Engineer: The target is a DUF4367 domain-containing protein from Bacillaceae: MILLFVVGCSNGQTLTKYNHDQLSEDLKKEGIDPKLPTRFPMAVKDAKIQMPPHKSAIYSVMFNGGDGEVFDLRIHSGDVTFEGDFEKEEVKINGKDGFYTEDKAGLDVNWKDGDYFYILSYQTIGLDTEVTKETMIEIAESFR

The starting binder is a nanobody: EVQLVESGGGLVQAGGSLRLSCVASGIISETSPMAWYRQPPGNERDWVATIILEVLQYADSVKGRFTVSRDNAKNTLYLQMNSLEPEDTATYYCWDESVRIWGQGTLVTVSS

Predicted complex (target, then binder):
Amino acid sequence: MILLFVVGCSNGQTLTKYNHDQLSEDLKKEGIDPKLPTRFPMAVKDAKIQMPPHKSAIYSVMFNGGDGEVFDLRIHSGDVTFEGDFEKEEVKINGKDGFYTEDKAGLDVNWKDGDYFYILSYQTIGLDTEVTKETMIEIAESFR
Amino acid sequence: EVQLVESGGGLVQAGGSLRLSCVASGIISETSPMAWYRQPPGNERDWVATIILEVLQYADSVKGRFTVSRDNAKNTLYLQMNSLEPEDTATYYCWDESVRIWGQGTLVTVSS
């Protein structure tokens, strides 16, 4: 039986390496040094920092895959609080506490690591996507 | 056309409280990130607080005194301001990130 030679692409979504060096340098110029993703379920065509209208504790990055795939990353410098009755599931991100949510608009995972609180979002409206909760957690666990 | 209208500002003594409202007219997503900013007299606009889904963050100068909340049924963002200080005197503005618009502002004056 030669199943050991079959690449396990069907065991879940295969993630592609992403080199975040340029994004890291750009965010350091903005005054923060967060962990950043190193893997995505697609090749990343560009990563755009979206600045707030005035300085705040929140930095946003949009990752585009070129075929309509968009991941939004929000990086909160400092502590956050939680409000409202959103349905959410407790998860672990490299042993750290986090929450996963999904609704008709998309998938979200959030967690704290070091001095930053991270929200990773994927919009699913109009997409027949293979991105799942497990995909979101794997991306989040790739942060370095 | 989408508009944001702030209200609830006024004159209050130090230690007092005010609640600001920001009512959206037109179509705004219930999950759109929204924020409060303030502009002290003669100064630039400063960030106060942001709400993204269930996640909230506050500027250090207002933590523990200010609370942002959202009532989607009323299409309204609130800012509850407690233990007000003269340094909180400013025009307060609502911001919607998805459509990238400001409200017209509401003036808060805190007297000593």

Where do they meet?

Analyst: Numbering each chain sequentially, the binder's CDR2 pairs backbones with target Thr81 and Glu83 and covers target Val80, Phe82, Phe117 and Ile119. Binder Tyr37 and Trp102 flank target Pro53 and His54. All structures and binding outcomes here are computed predictions, not measurements.

Engineer: Binder Ile52 touches target Arg74, and binder Leu53 touches target Phe86 and Asp108. With isoleucine 52 to proline and leucine 53 to valine, does it hold on as well?

Analyst: No, predicted binding is far weaker, with no reliable pose. Proline may distort the CDR2 backbone, but either mutation could contribute.

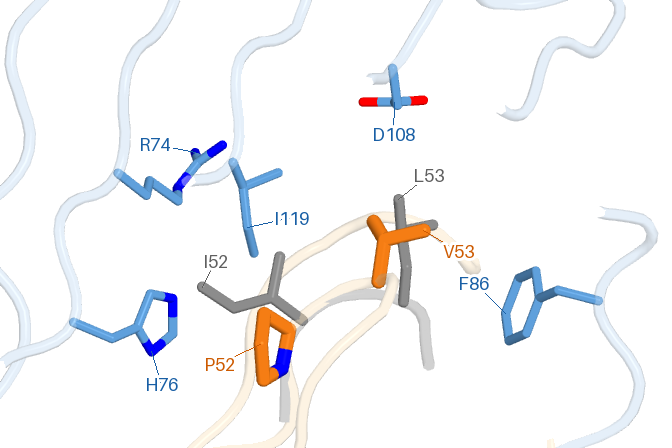
Isoleucine 52 to proline and leucine 53 to valine on the earlier pose, with old side chains gray, new ones orange and target residues, including Arg74 and Phe86, blue. In every panel, a dashed line is a polar contact in that particular model; some don't hold up in repeat predictions, and the text doesn't count them.

Engineer: Binder Glu54 lies against target Phe82 and Phe86 and hydrogen-bonds to Asn110. Does glutamate 54 to valine reduce affinity?

Analyst: Yes, predicted affinity falls sharply. Valine keeps the packing and backbone pairing, so losing the bond to target Asn110 may be responsible.

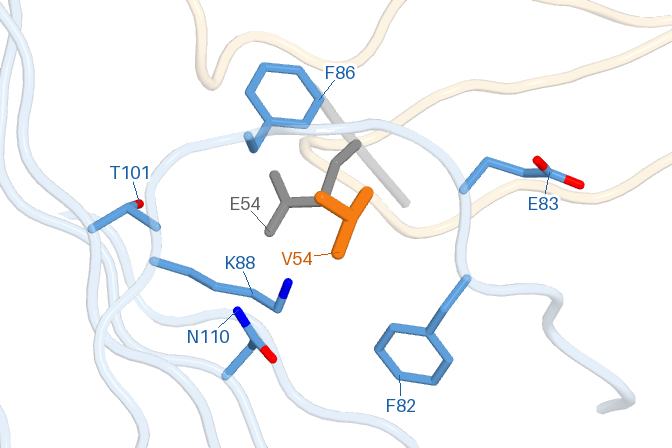
Glutamate 54 to valine beside target Phe82, Phe86 and Asn110.

Engineer: Binder Leu56 pairs backbones with target Thr81 and touches Glu83. After leucine 56 to glycine, how well does it bind?

Analyst: Less well, by prediction. Glycine makes no stable contact, and the binder shifts off target Ser56, Ala57 and Ile58. Added flexibility may loosen the pairing.

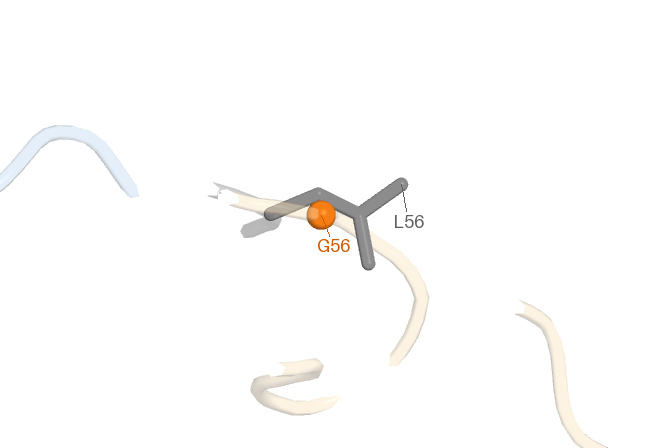
Leucine 56 to glycine, with the old binder overlaid on the new pose.

Engineer: Binder Pro33 only grazes target Arg74. Should I worry about proline 33 to tyrosine?

Analyst: No, binding is predicted to improve, making this the current lead. Tyrosine meets target Ile58, plausibly covering more nonpolar surface, and binder Thr31 gains a hydrogen bond to target Gln123.

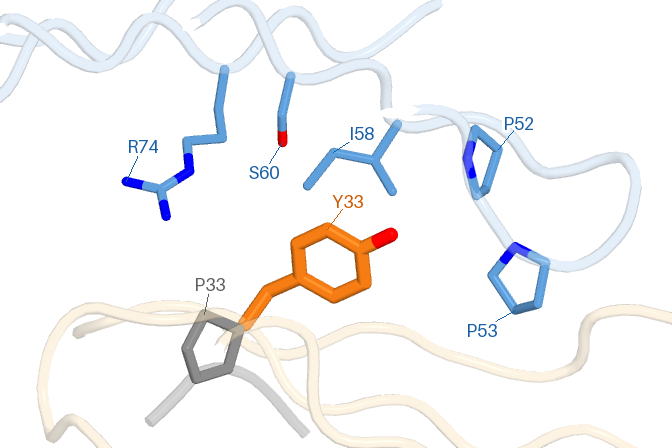
Proline 33 to tyrosine near target Ile58 and Arg74.

Engineer: Binder Leu53 now rests on target Asp108. Does leucine 53 to valine alone hold on as well?

Analyst: No, its predicted hold is weaker. Valine touches target Phe86 instead, perhaps lacking leucine's reach.

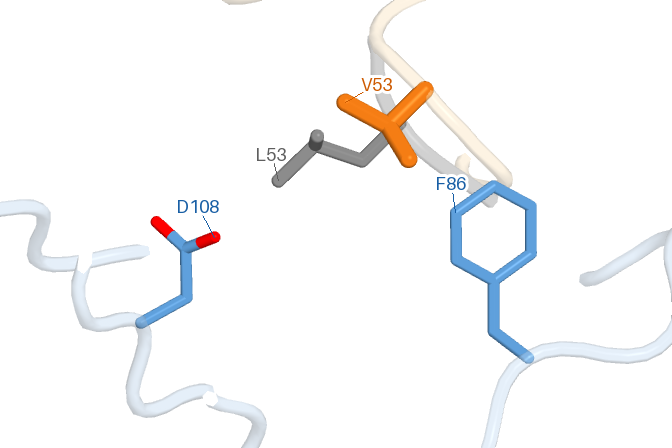
Leucine 53 to valine beside target Phe86 and Asp108.

Engineer: Does tyrosine 33 to isoleucine, replacing the ring against target Ile58, reduce affinity?

Analyst: Yes, the computed drop is large. Isoleucine touches target Ile58 and Arg74, but binder Tyr37 loses target Pro53. A flat ring may fit here better than an aliphatic side chain.

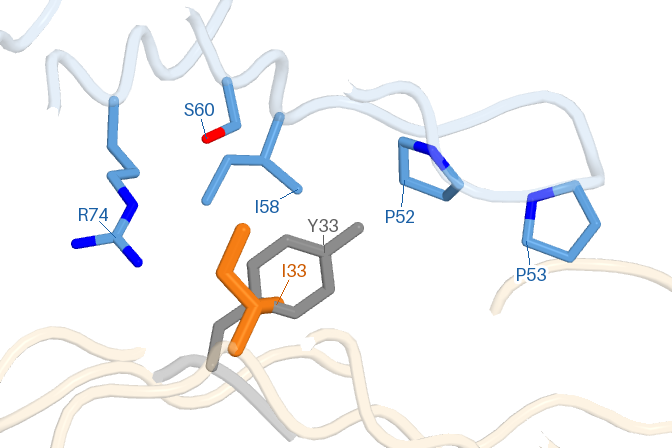
Tyrosine 33 to isoleucine near target Pro53, Ile58 and Arg74.

Engineer: How is binding after leucine 56 to tyrosine, at the contact with target Thr81 and Glu83?

Analyst: It is predicted to be much worse. Tyrosine keeps the pairing and adds packing against target Thr81, but binder Thr31 loses its bond to target Gln123. The bulk may subtly strain the fit.

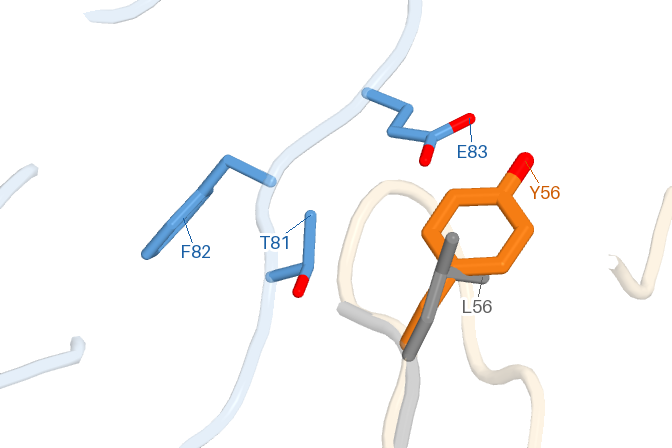
Leucine 56 to tyrosine beside target Thr81 and Glu83.

Engineer: Binder Ile52 contacts target Arg74 and Ile119, and binder Trp95 contacts target Pro53. Could isoleucine 52 to asparagine with tryptophan 95 to methionine wreck binding?

Analyst: Yes, predicted binding worsens greatly, and no dependable pose emerges. Lost nonpolar packing is plausible, though the two effects cannot be separated.

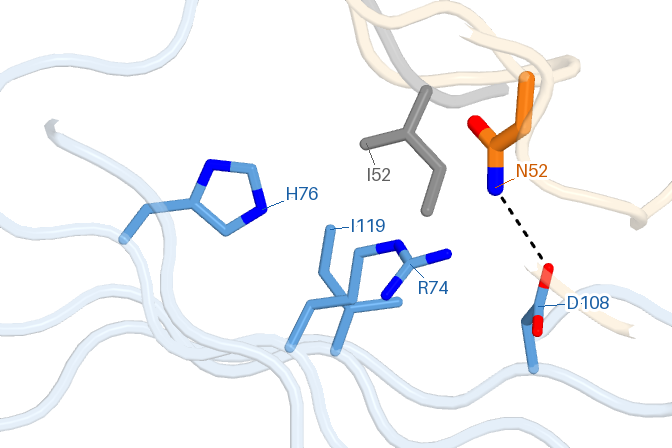
Isoleucine 52 to asparagine near target Arg74 and Ile119.

Engineer: At that same contact with target Arg74 and Ile119, does isoleucine 52 to histidine hold on as well?

Analyst: No, modelled binding weakens. Histidine touches both residues, so its polar ring may simply suit the space less well.

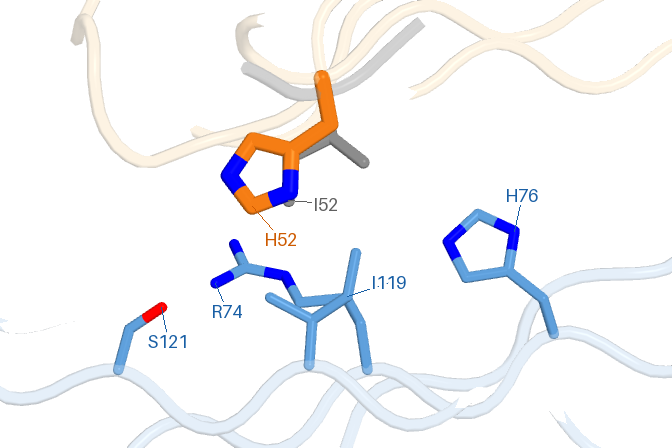
Isoleucine 52 to histidine near target Arg74, His76 and Ile119.

Engineer: Binder Arg100, in CDR3, hydrogen-bonds to the backbone of target Met51. Does arginine 100 to lysine reduce affinity?

Analyst: Yes, predicted affinity drops. Lysine bonds to target Gln50 instead. Charge is unchanged, suggesting that arginine's reach or bonding geometry matters.

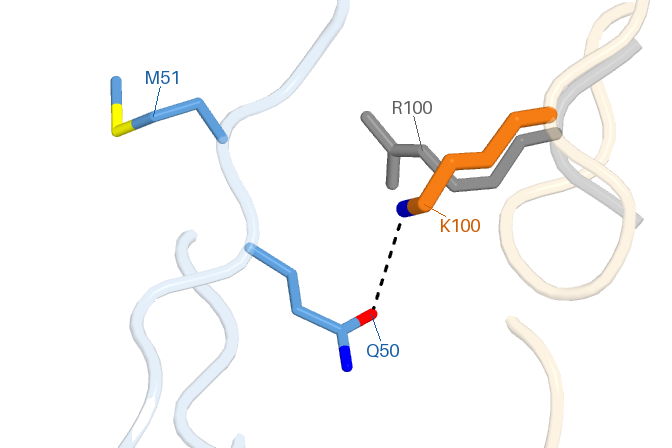
Arginine 100 to lysine beside target Gln50 and Met51.

Engineer: Binder Glu97 hydrogen-bonds to target Ser60 and forms a salt bridge with Arg74. How does glutamate 97 to arginine bind?

Analyst: Far less well, by prediction, and its placement is uncertain. Reversing the charge probably turns attraction to target Arg74 into repulsion.

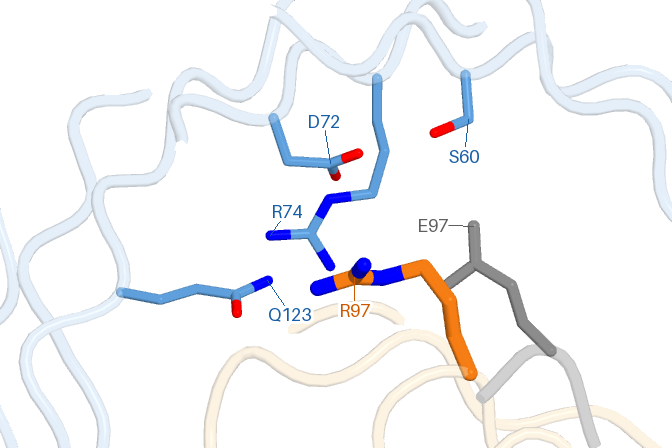
Glutamate 97 to arginine near target Ser60 and Arg74.

Engineer: Binder Thr31 touches target Ala105 and bonds to Gln123, while binder Leu56 pairs with target Thr81. Should threonine 31 to asparagine with leucine 56 to alanine worry me?

Analyst: No, predicted binding improves, and both join Tyr33 in the current lead. Asparagine hydrogen-bonds to target Gln123 and the Ala105 backbone, while its own backbone bonds to target Arg74. Alanine keeps the pairing, and binder Glu54 and Tyr58 gain hydrogen bonds, though binder Gln57 loses one. The richer network may explain the gain, but neither mutation is isolated.

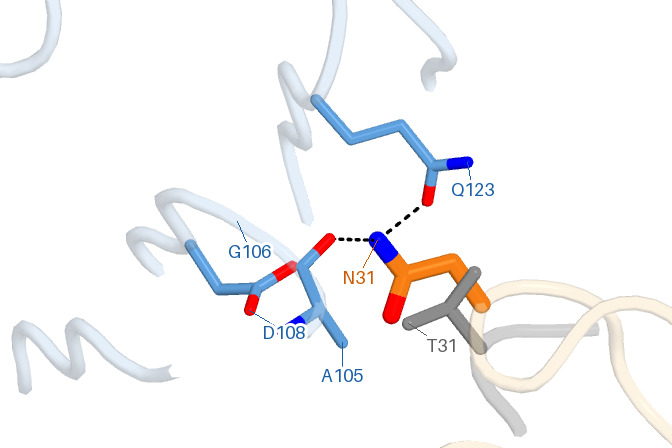
Threonine 31 to asparagine beside target Ala105 and Gln123.

Engineer: Binder Thr50 sits against target Ile58. Does the threonine 50 to alanine variant hold on as well?

Analyst: No, its computed hold is far weaker. Alanine scarcely reaches target Ile58, probably leaving a gap.

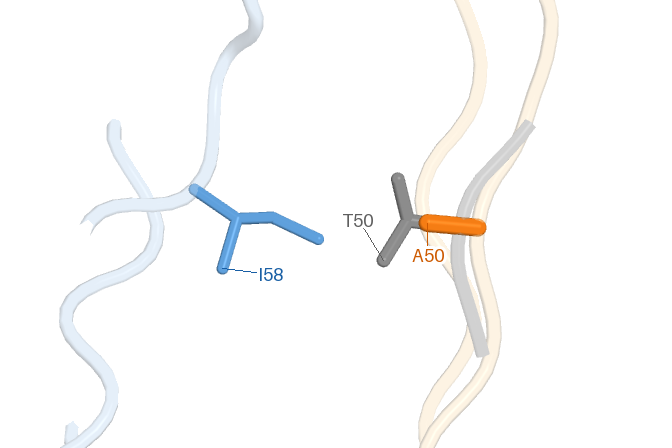
Threonine 50 to alanine beside target Ile58.

Engineer: Binder Glu54 now bonds to the target's Phe86 backbone and forms a salt bridge with Lys88. Binder Val55 contacts target Val80, Phe82, Phe117 and Ile119. Does glutamate 54 to valine with valine 55 to isoleucine reduce affinity?

Analyst: No, predicted affinity is about the same, so the current lead stays. Both glutamate interactions disappear, while isoleucine adds contact with target Asn110. The mutations could be offsetting or individually neutral.

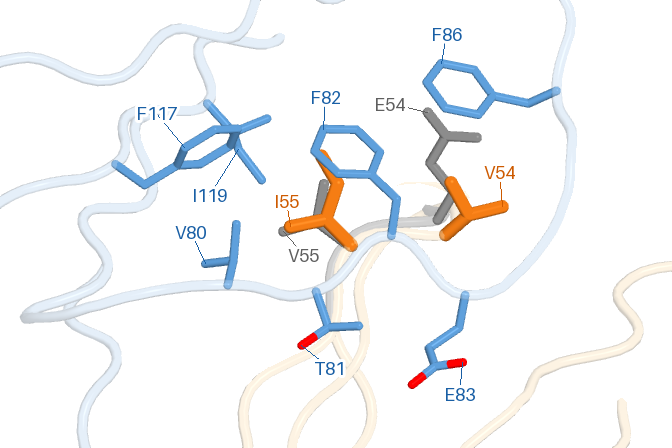
Glutamate 54 to valine and valine 55 to isoleucine near target Phe82, Phe86 and Phe117.

Engineer: How is binding after glutamate 54 to valine alone, replacing that partner of target Phe86 and Lys88?

Analyst: About as good as before, by prediction. Valine retains the backbone pairing and aromatic neighbors, and binder Gln57 regains its bond to target His76. The same mutation is costly in the starting design, so its effect seems to depend on the surrounding interface.

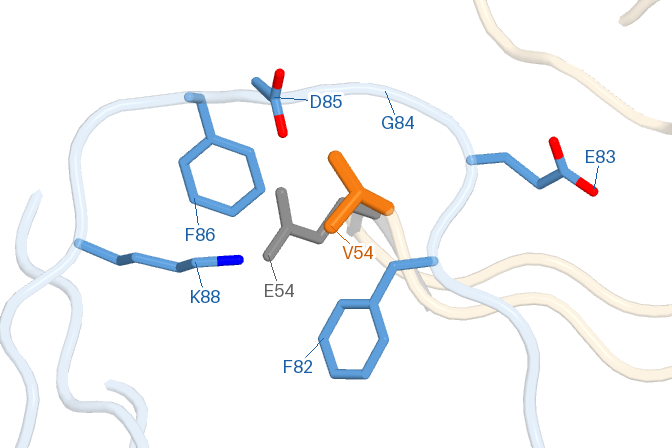
Glutamate 54 to valine near target Phe82, Phe86 and Lys88.

Engineer: Binder Ile52 still leans on target Arg74. Might isoleucine 52 to arginine wreck binding?

Analyst: Yes, a large loss is predicted, without a trustworthy pose. A long, positive side chain probably crowds and repels target Arg74.

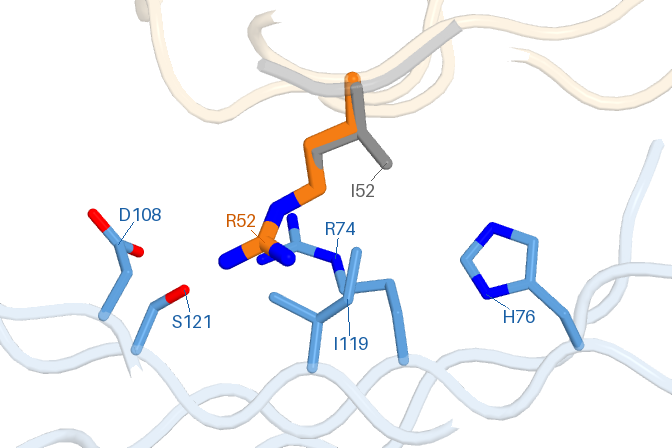
Isoleucine 52 to arginine on the earlier pose, near target Arg74 and Ile119.

Engineer: Binder Glu30 just brushes target Ala105, and binder Glu54 engages target Phe86 and Lys88. Does glutamate 30 to serine with glutamate 54 to valine hold on as well?

Analyst: Yes, about as well in the predictions, and neither is kept. Serine only skims target Asp103 and Ala105, suggesting a peripheral position, while valine preserves the pairing with target Glu83.

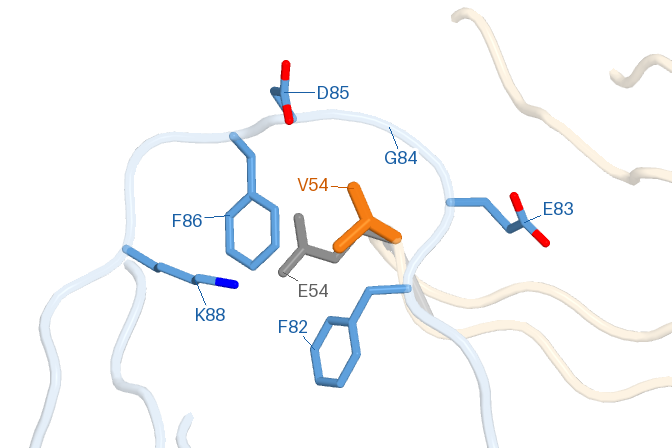
Glutamate 54 to valine beside target Glu83 and Phe86.

Engineer: Does valine 55 to isoleucine alone, in the patch around target Phe82 and Phe117, reduce affinity?

Analyst: No, computed affinity is essentially unchanged, and the current lead stands. Isoleucine keeps valine's contacts and reaches target Asn110, so the patch apparently accepts an extra carbon without rewarding it.

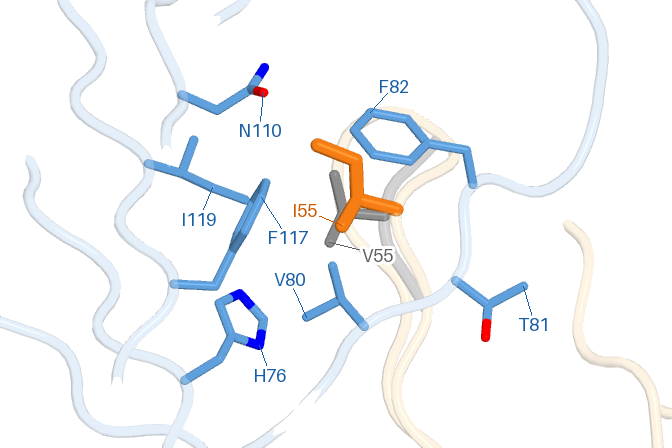
Valine 55 to isoleucine among target Val80, Phe82, Asn110 and Phe117.

Engineer: Which design is best overall?

Analyst: The one combining proline 33 to tyrosine, threonine 31 to asparagine and leucine 56 to alanine. It is predicted to bind far better than the start, with a confidently modelled interface: EVQLVESGGGLVQAGGSLRLSCVASGIISENSYMAWYRQPPGNERDWVATIILEVAQYADSVKGRFTVSRDNAKNTLYLQMNSLEPEDTATYYCWDESVRIWGQGTLVTVSS

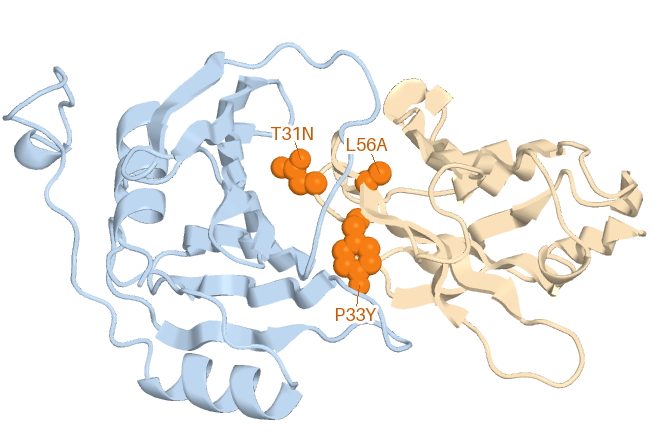
The final complex, with the target pale blue, the binder pale orange and mutated side chains as orange spheres.

Engineer: What does this target want from a binder?

Analyst: The predictions favor a CDR2 whose positions 54 and 56 pair with the target backbone, with valine or isoleucine at 55 on the hydrophobic patch and aliphatic Ile52 and Leu53 alongside. They favor binder Tyr33 and Thr50 against target Ile58, binder Glu97 opposite target Arg74, and binder Arg100 reaching target Met51. Binder Asn31 and Ala56 are favored together.

They disfavor proline or polar replacements at binder position 52, positive charge facing target Arg74, shorter side chains at 50, 53 or 100, isoleucine at 33, and glycine or tyrosine at 56. Valine at 54 is tolerated in the final design but not the starting one, so glutamate is the safer choice.